A binder for this site on a bacterial response regulatory domain-containing protein faces mixed chemistry: nonpolar side chains lie among charged ones, beside strands whose backbone offers hydrogen-bonding groups. Covering such a surface displaces water from both oily and polar atoms.

Target sequence: MQPNDTKEPKKILIVEDETDLRVLYAEVLTDAGYIVEQAPDGEIGFHSVKNFPWDMLLLDIMLPGKDGLRILKEMDKADKRGPIIMLTNLNSEHIIQEAFKLNADGYLIKSEIDPGRIISEVENFFENYHKDEQIAEDQLNASA

Starting minibinder, 88 residues: MSDEERAKEVARRLLKALEKGEKPDPEDIAEFRELVKGIVPEEILEPLRQAYRRSGLKDYFVYLIREFLDNGPDKLAFAFMAVVLEEL

Co-folded model of the target and the binder:
């Protein structure tokens, strides 16, 4: 059954071209118990967005090839499996604004690498994120 | 003092209250909203409002407000603050 407590590891896709940062995040999140898939550029990243069964996407904006905003623009709505958290530099006001317009859910500031913070933000998003359809459907059909 | 500089000062007081889990001063809320009317258009606010509703992560938004006030851009700090204040 479906409604039981499951401790299956959540899957995180990281799309980030800076190897040191990508490896750091992947190691930290793997140690925290997540399954982590890595993509080092936007073309591989877009392929993984569509084909890897991720539960959370960590998506760099500044990628060689297909950048992060282009990935968001080209995703179908059905490709969004869970929260999308952007990786960005703090002073990119226009880019951050555009990412949220394209349905991003949050972001991490790349210049502030903090293993404790990335773990806590990932946990917070998993605990609180909802797909709108699931809640509305349950209210209407269930006796609750 | 420009409206942006004043909005930043008021945002600092609001942020301090939010970080402590205290209710922000209603006069500061009213002044902040008036100051940012011409600074933060609805097309910026609505996507942030939707993201906030999906996640409910007030403490995360409050953290970002601090980062943006400290390191820029101020306009994003104002946008995130406006969204948080709407949902109090």
């Amino acid at each position: 059954m479906q409604p039981n407590d499951t401790k299956e590891p959540k899957k995180i896709l990281i799309v980030e071209d800076e190897t040191d940062l990508r490896v750091l995040y992947a190691e930290v999140l793997t140690d925290a118990g997540y399954i982590v898939e890595q993509a080092p550029d936007g073309e591989i990243g877009f392929h993984s967005v569509k084909n890897f069964p991720w539960d959370m996407l960590l998506l760099d904006i500044m990628l060689p090839g297909k950048d992060g905003l282009r990935i968001l623009k080209e995703m179908d709505k059905a490709d969004k499996r869970g929260p999308i958290i952007m990786l960005t530099n703090l002073n990119s006001e226009h880019i951050i604004q555009e990412a949220f317009k394209l349905n991003a859910d949050g972001y991490l500031i790349k210049s502030e690498i903090d293993p404790g913070r990335i773990i806590s933000e990932v946990e917070n998003f998993f605990e609180n994120y909802h797909k709108d359809e699931q809640i509305a459907e349950d209210q209407l059909n269930a006796s609750a | 003092m420009s409206d942006e500089e004043r909005a930043k000062e008021v945002a600092r007081r609001l942020l301090k209250a939010l970080e402590k889990g205290e209710k922000p001063d209603p006069e500061d809320i009213a002044e902040f909203r008036e100051l940012v009317k011409g600074i933060v258009p609805e097309e910026i606010l609505e996507p942030l409002r939707q993201a906030y509703r999906r996640s409910g992560l007030k403490d995360y938004f409050v953290y970002l407000i601090r980062e943006f006030l400290d390191n820029g851009p101020d306009k994003l700090a104002f946008a995130f603050m406006a969204v948080v204040l709407e949902e109090l």

All structures and binding effects here are predictions from modelled interfaces, not measurements. The starting binder meets the target through helices 3, 4 and 5 and their connecting loops. Each mutant is compared with the reference, the best design up to that point, and edits are carried forward only where stated.

The first mutant carries R54Y in helix 3. The arginine forms a salt bridge with target D105, hydrogen-bonds to N103 and the backbones of A104 and H130, and rests against Y129. Scoring R54Y suggests poorer binding. The mutant cannot be placed reliably on the target, so its contacts are unknown, but losing the charge that pairs with D105 is a plausible cause.

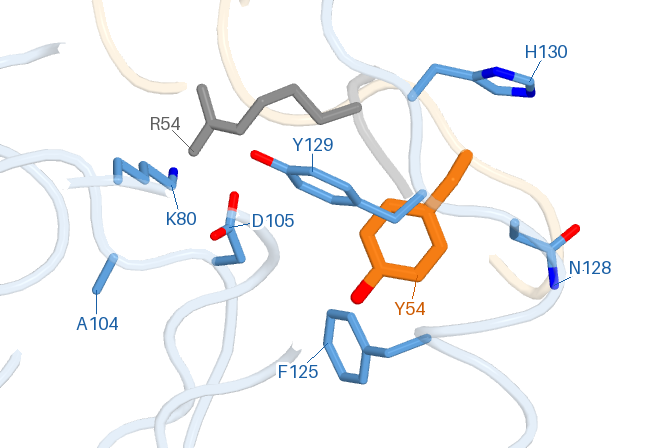
R54Y, overlaid on the reference pose near target D105, Y129 and H130, with the old side chain gray, the new one orange and target residues blue. The close-ups each come from a single predicted structure, whose polar contacts are dashed; the text follows the consensus of the predictions, so the two can differ.

Y60H changes a helix 4 tyrosine that hydrogen-bonds to the backbone of target Y107 and lies against E121 and F125. In the model, this edit seems to help binding greatly. Histidine keeps the backbone bond and the F125 contact, adds a hydrogen bond to E121 and touches G106 and L108. Its compact ring, with two nitrogens, probably suits the spacing of the two polar partners. This mutant becomes the reference.

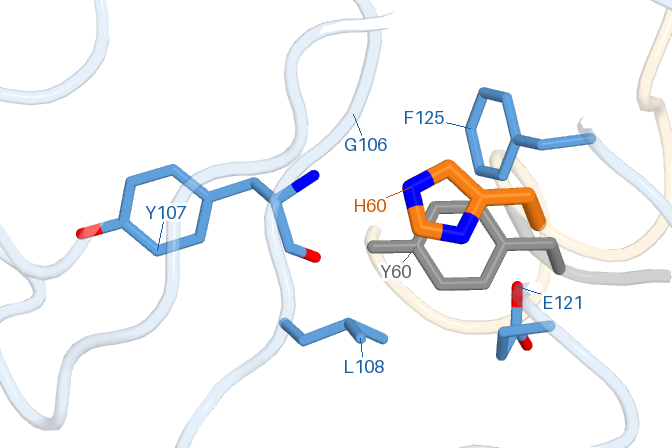
Y60H with target G106, Y107, L108, E121 and F125.

H60Q replaces that histidine, which links target Y107 and E121. If it is introduced, binding is expected to weaken sharply. Glutamine retains only the Y107 backbone bond, and new contacts from binder L64, F68 and F80 do not compensate. A flexible amide apparently cannot reproduce the ring's fit and second hydrogen bond.

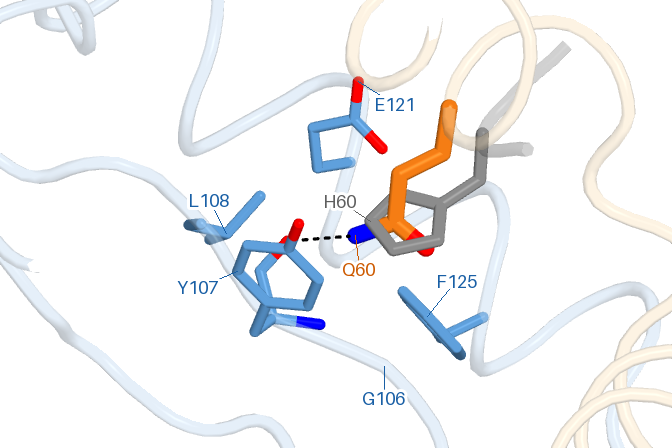
H60Q with target Y107, E121 and F125.

R54M+E67K alters the arginine paired with target D105 and a helix 4 glutamate that touches target I109. Put simply, the pair is predicted to make the binder stick far less tightly. M54 keeps only the contact with target Y129, while K67 gains a salt bridge to target E112. Losing the D105 pairing may outweigh that gain, although the two effects are not separated.

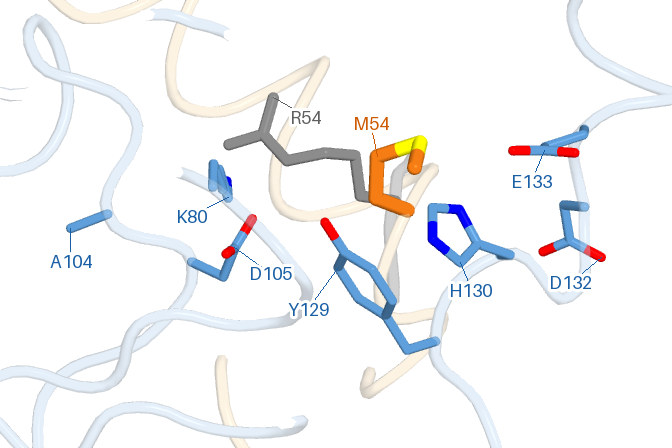
R54M with target A104, D105, Y129 and D132.

H60Y+L64K restores tyrosine in place of the histidine bonded to target Y107 and E121, and changes a helix 4 leucine that leans on Y107. This sequence binds more loosely in the model. Both new residues hydrogen-bond to the Y107 backbone, but the E121 bond and the leucine's nonpolar contact disappear. The result agrees with the earlier preference for histidine and leaves the lysine's own effect uncertain.

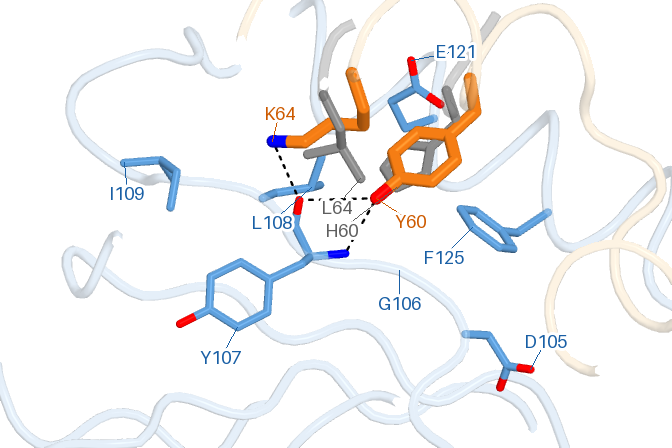
H60Y+L64K with target G106, Y107, E121 and F125.

L48G removes a helix 3 side chain that sits against target F100. Introduced into the reference, it produces a large loss in predicted binding. Glycine makes no lasting contact with the target. It probably leaves part of the aromatic ring uncovered, and its flexibility may also destabilize the helix.

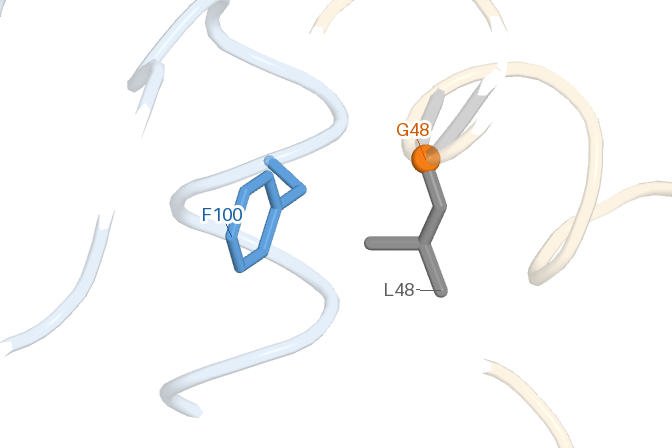
L48G with target F100.

L57P+N71F changes a loop leucine nestled against target N124, F125 and N128, and a helix 4 asparagine that only grazes target N91. Scoring suggests poorer binding. P57 loses F125 and merely brushes the two asparagines, while F71 hydrogen-bonds to N91 through its own backbone. Reduced packing at the loop is a likely cost, though either edit could contribute.

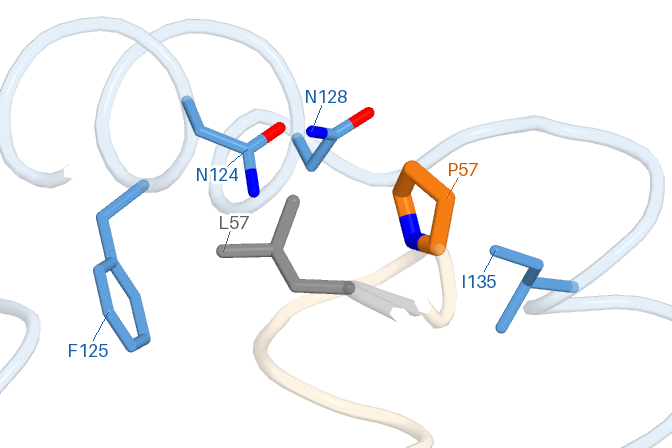
L57P with target N124, F125 and N128.

S55V+L57N edits the same leucine along with a helix 3 serine, both of which touch target F125. The combination seems to hurt modelled binding. V55 contacts target D105 and F125, but N57 hardly reaches the leucine's former partners. As with proline, this hints that the loop needs a sizeable nonpolar side chain.

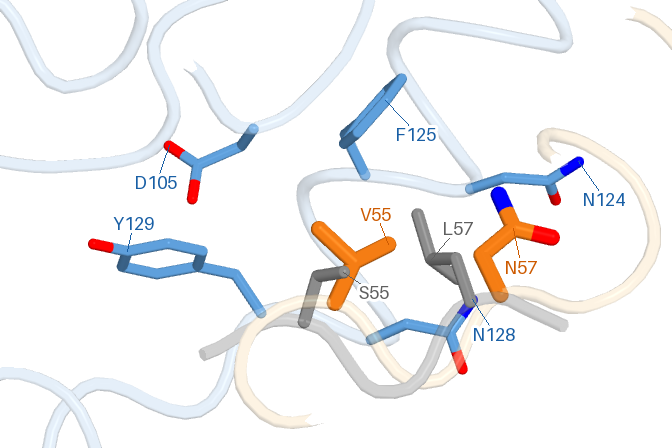
S55V+L57N with target D105, N124, F125 and N128.

Q50L+R54A replaces a helix 3 glutamine with no persistent target contact and the arginine that pairs with target D105. With both edits introduced, binding is expected to weaken greatly. Modelling gives no dependable arrangement of the complex. Alanine has neither the reach nor the charge of arginine, which could explain the loss, but Q50L is not tested alone.

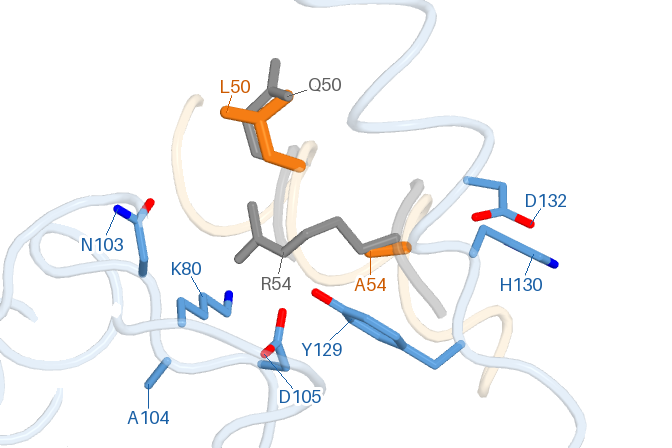
Q50L+R54A with target A104, D105, Y129 and D132.

S55N+P73L changes the serine beside target F125 and a loop proline that touches target N91 and E93. The pair is predicted to make the binder stick more tightly. N55 keeps F125 and hydrogen-bonds to target D105. L73 keeps E93 and reaches target L90, which binder F68 and N71 now also touch, although binder P47 and R54 shed some contacts. The added polar bond, the cluster around L90 or both may account for the gain. Both edits enter the reference.

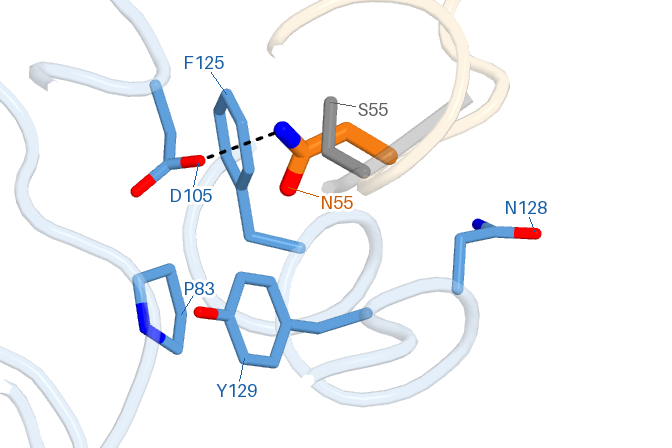
S55N with target D105, F125 and Y129.

L57N+H60F replaces the loop leucine on target N124, F125 and N128 and the histidine bonded to target Y107 and E121. The resulting sequence is computed to bind far more loosely. Its position on the target is uncertain. Phenylalanine cannot make the histidine's side-chain hydrogen bonds, and asparagine offers less nonpolar surface than leucine, so both edits may be costly.

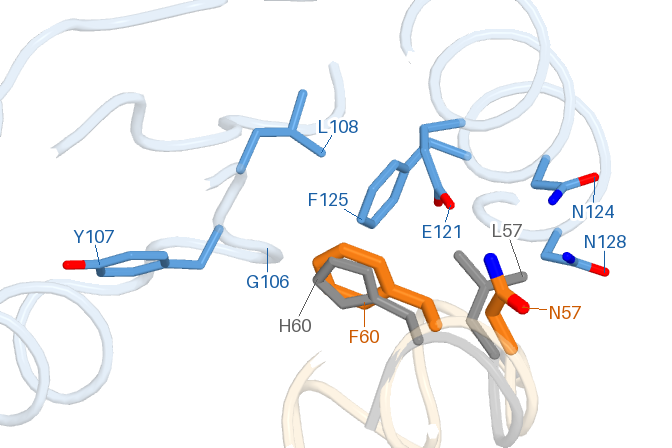
L57N+H60F with target Y107, E121, N124, F125 and N128.

L76V+E87F lies in helix 5, where the leucine touches target E93, I96 and Q97 and the glutamate has no regular partner on the target. Introduced into the reference, the pair produces a gain in predicted binding. V76 keeps E93 and Q97, and its backbone hydrogen-bonds to E93, while F87 forms no stable target contact. The smaller valine may let the start of the helix settle against E93, though an indirect effect of F87 is possible. Both edits are carried forward.

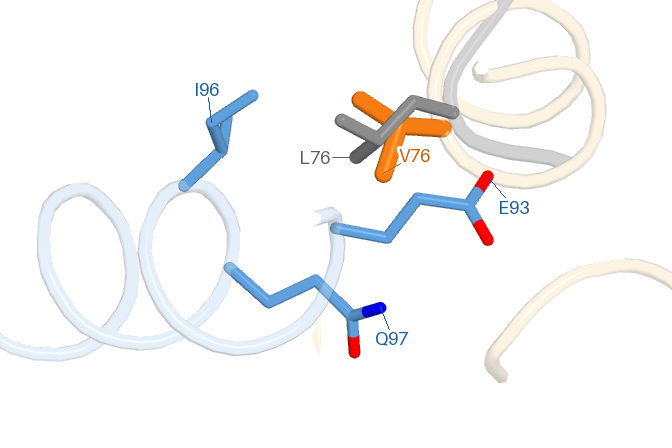
L76V with target E93, I96 and Q97.

F68Y adds a hydroxyl to a helix 4 ring that lies against target L90 and I96. Scoring suggests much poorer binding. Tyrosine keeps both contacts and adds target I109, so the local contacts do not explain the result. Burying a hydroxyl among nonpolar groups may be expensive, and elsewhere binder N55 loses its bond to target D105.

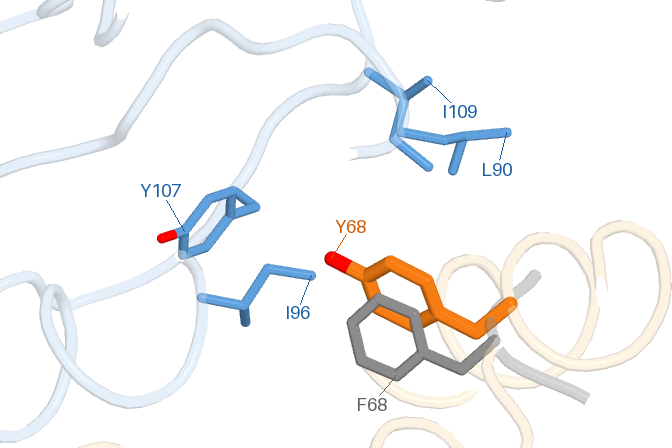
F68Y with target L90, I96, Y107 and I109.

L73A shortens the loop residue that contacts target L90 and E93. In the model, it seems to hurt binding severely. Alanine still touches E93 but falls short of L90. This single edit supports the inference that nonpolar reach toward L90 is valuable.

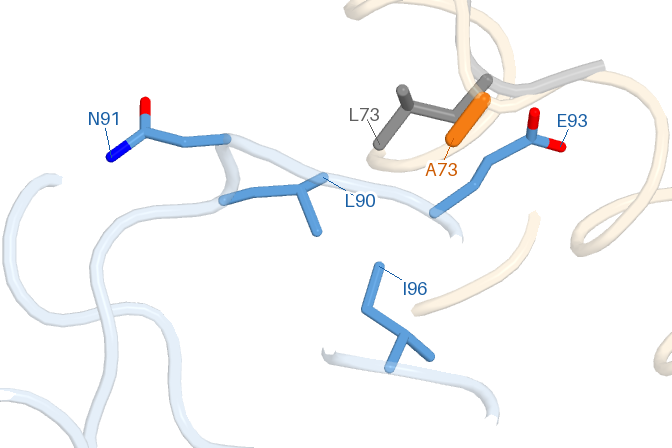
L73A with target L90, N91 and E93.

V76K puts a long, charged side chain in place of the valine against target E93 and Q97. If it is introduced, binding is expected to weaken sharply. No trustworthy model of the complex emerges. Although lysine could in principle pair with E93, it may be too long or too polar for a position next to target I96.

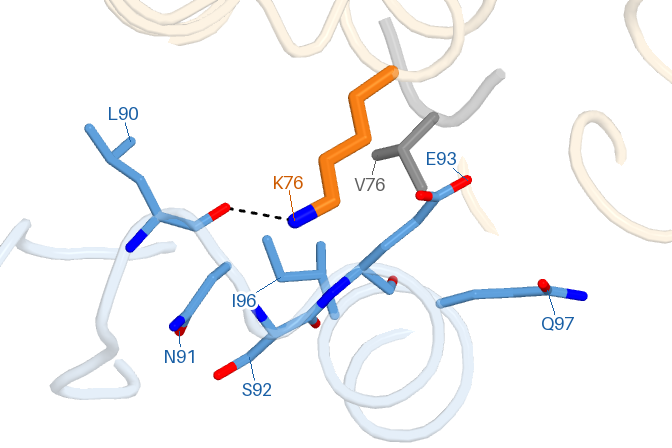
V76K with target E93, I96 and Q97.

P47S+R54Y changes a helix 3 proline touching target K101 and the arginine, which here forms salt bridges with target D105 and D132. Put simply, the binder is predicted to stick far less tightly. It shifts on the target: S47 hydrogen-bonds to the backbone of target F100, Y54 keeps only target Y129, and binder N55 loses D105. The missing salt bridges are a likely cause, consistent with the other replacements of R54, though P47S may contribute.

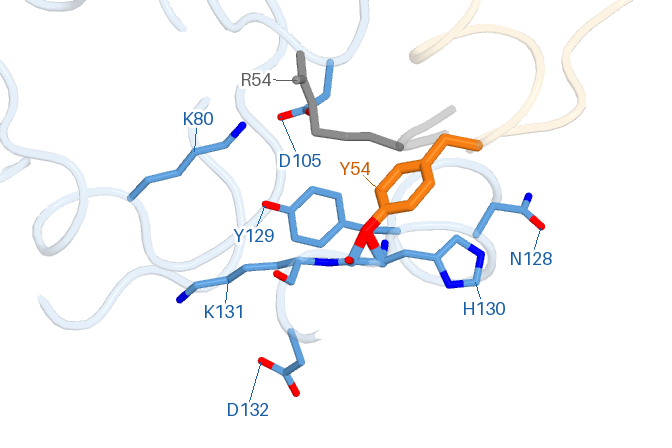
R54Y with target D105, Y129, H130 and D132.

L48I swaps the leucine against target F100 for its isomer. The sequence containing it binds more tightly in the model. Isoleucine keeps F100, binder P47 regains that ring, and binder A51 touches target D105. Binder N55 now bonds to the backbone of D105 in place of its side chain. The different branching may subtly reseat helix 3 while keeping F100 covered. The edit is retained.

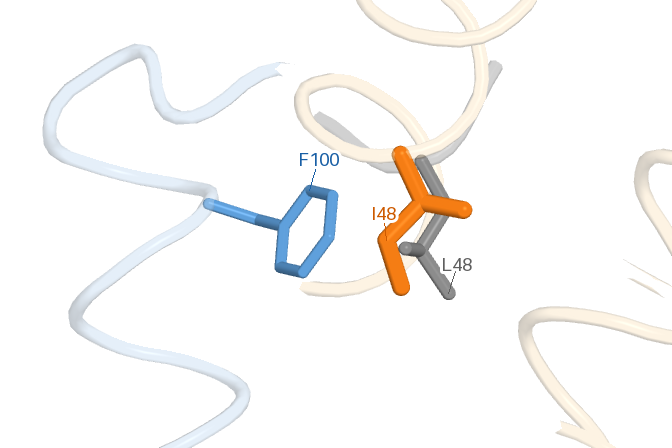
L48I with target F100.

The best design overall combines L48I+S55N+Y60H+P73L+L76V+E87F. It is predicted to bind far better than the start, and its interface is modelled with confidence.

Final sequence: MSDEERAKEVARRLLKALEKGEKPDPEDIAEFRELVKGIVPEEILEPIRQAYRRNGLKDHFVYLIREFLDNGLDKVAFAFMAVVLEFL

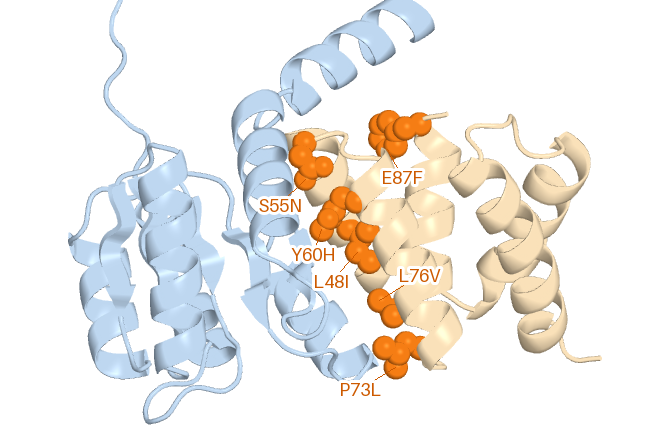
The final complex, with the target pale blue, the binder pale orange and side chains that differ from the start shown as orange spheres.

For this target, the predictions favor well-placed polar groups supported by closely fitted nonpolar packing. Binder position 54 does best with arginine, whose charge reaches target D105, and position 60 with histidine, which links the target's Y107 backbone to E121. The favored nonpolar side chains are isoleucine at binder position 48 against target F100, phenylalanine at 68 against target L90 and I96, and leucine at 73 against L90. Paired edits give less direct support for leucine at binder position 57 over target F125, asparagine at 55 beside D105, and a compact valine at 76 near target E93. Binder F87 has no evident interface role.

The predictions disfavor removing the charge at binder position 54, replacing the histidine at 60, trimming side chains at 48 or 73, and adding a hydroxyl at 68 or a lysine at 76. Proline and asparagine at 57 are probably also best avoided.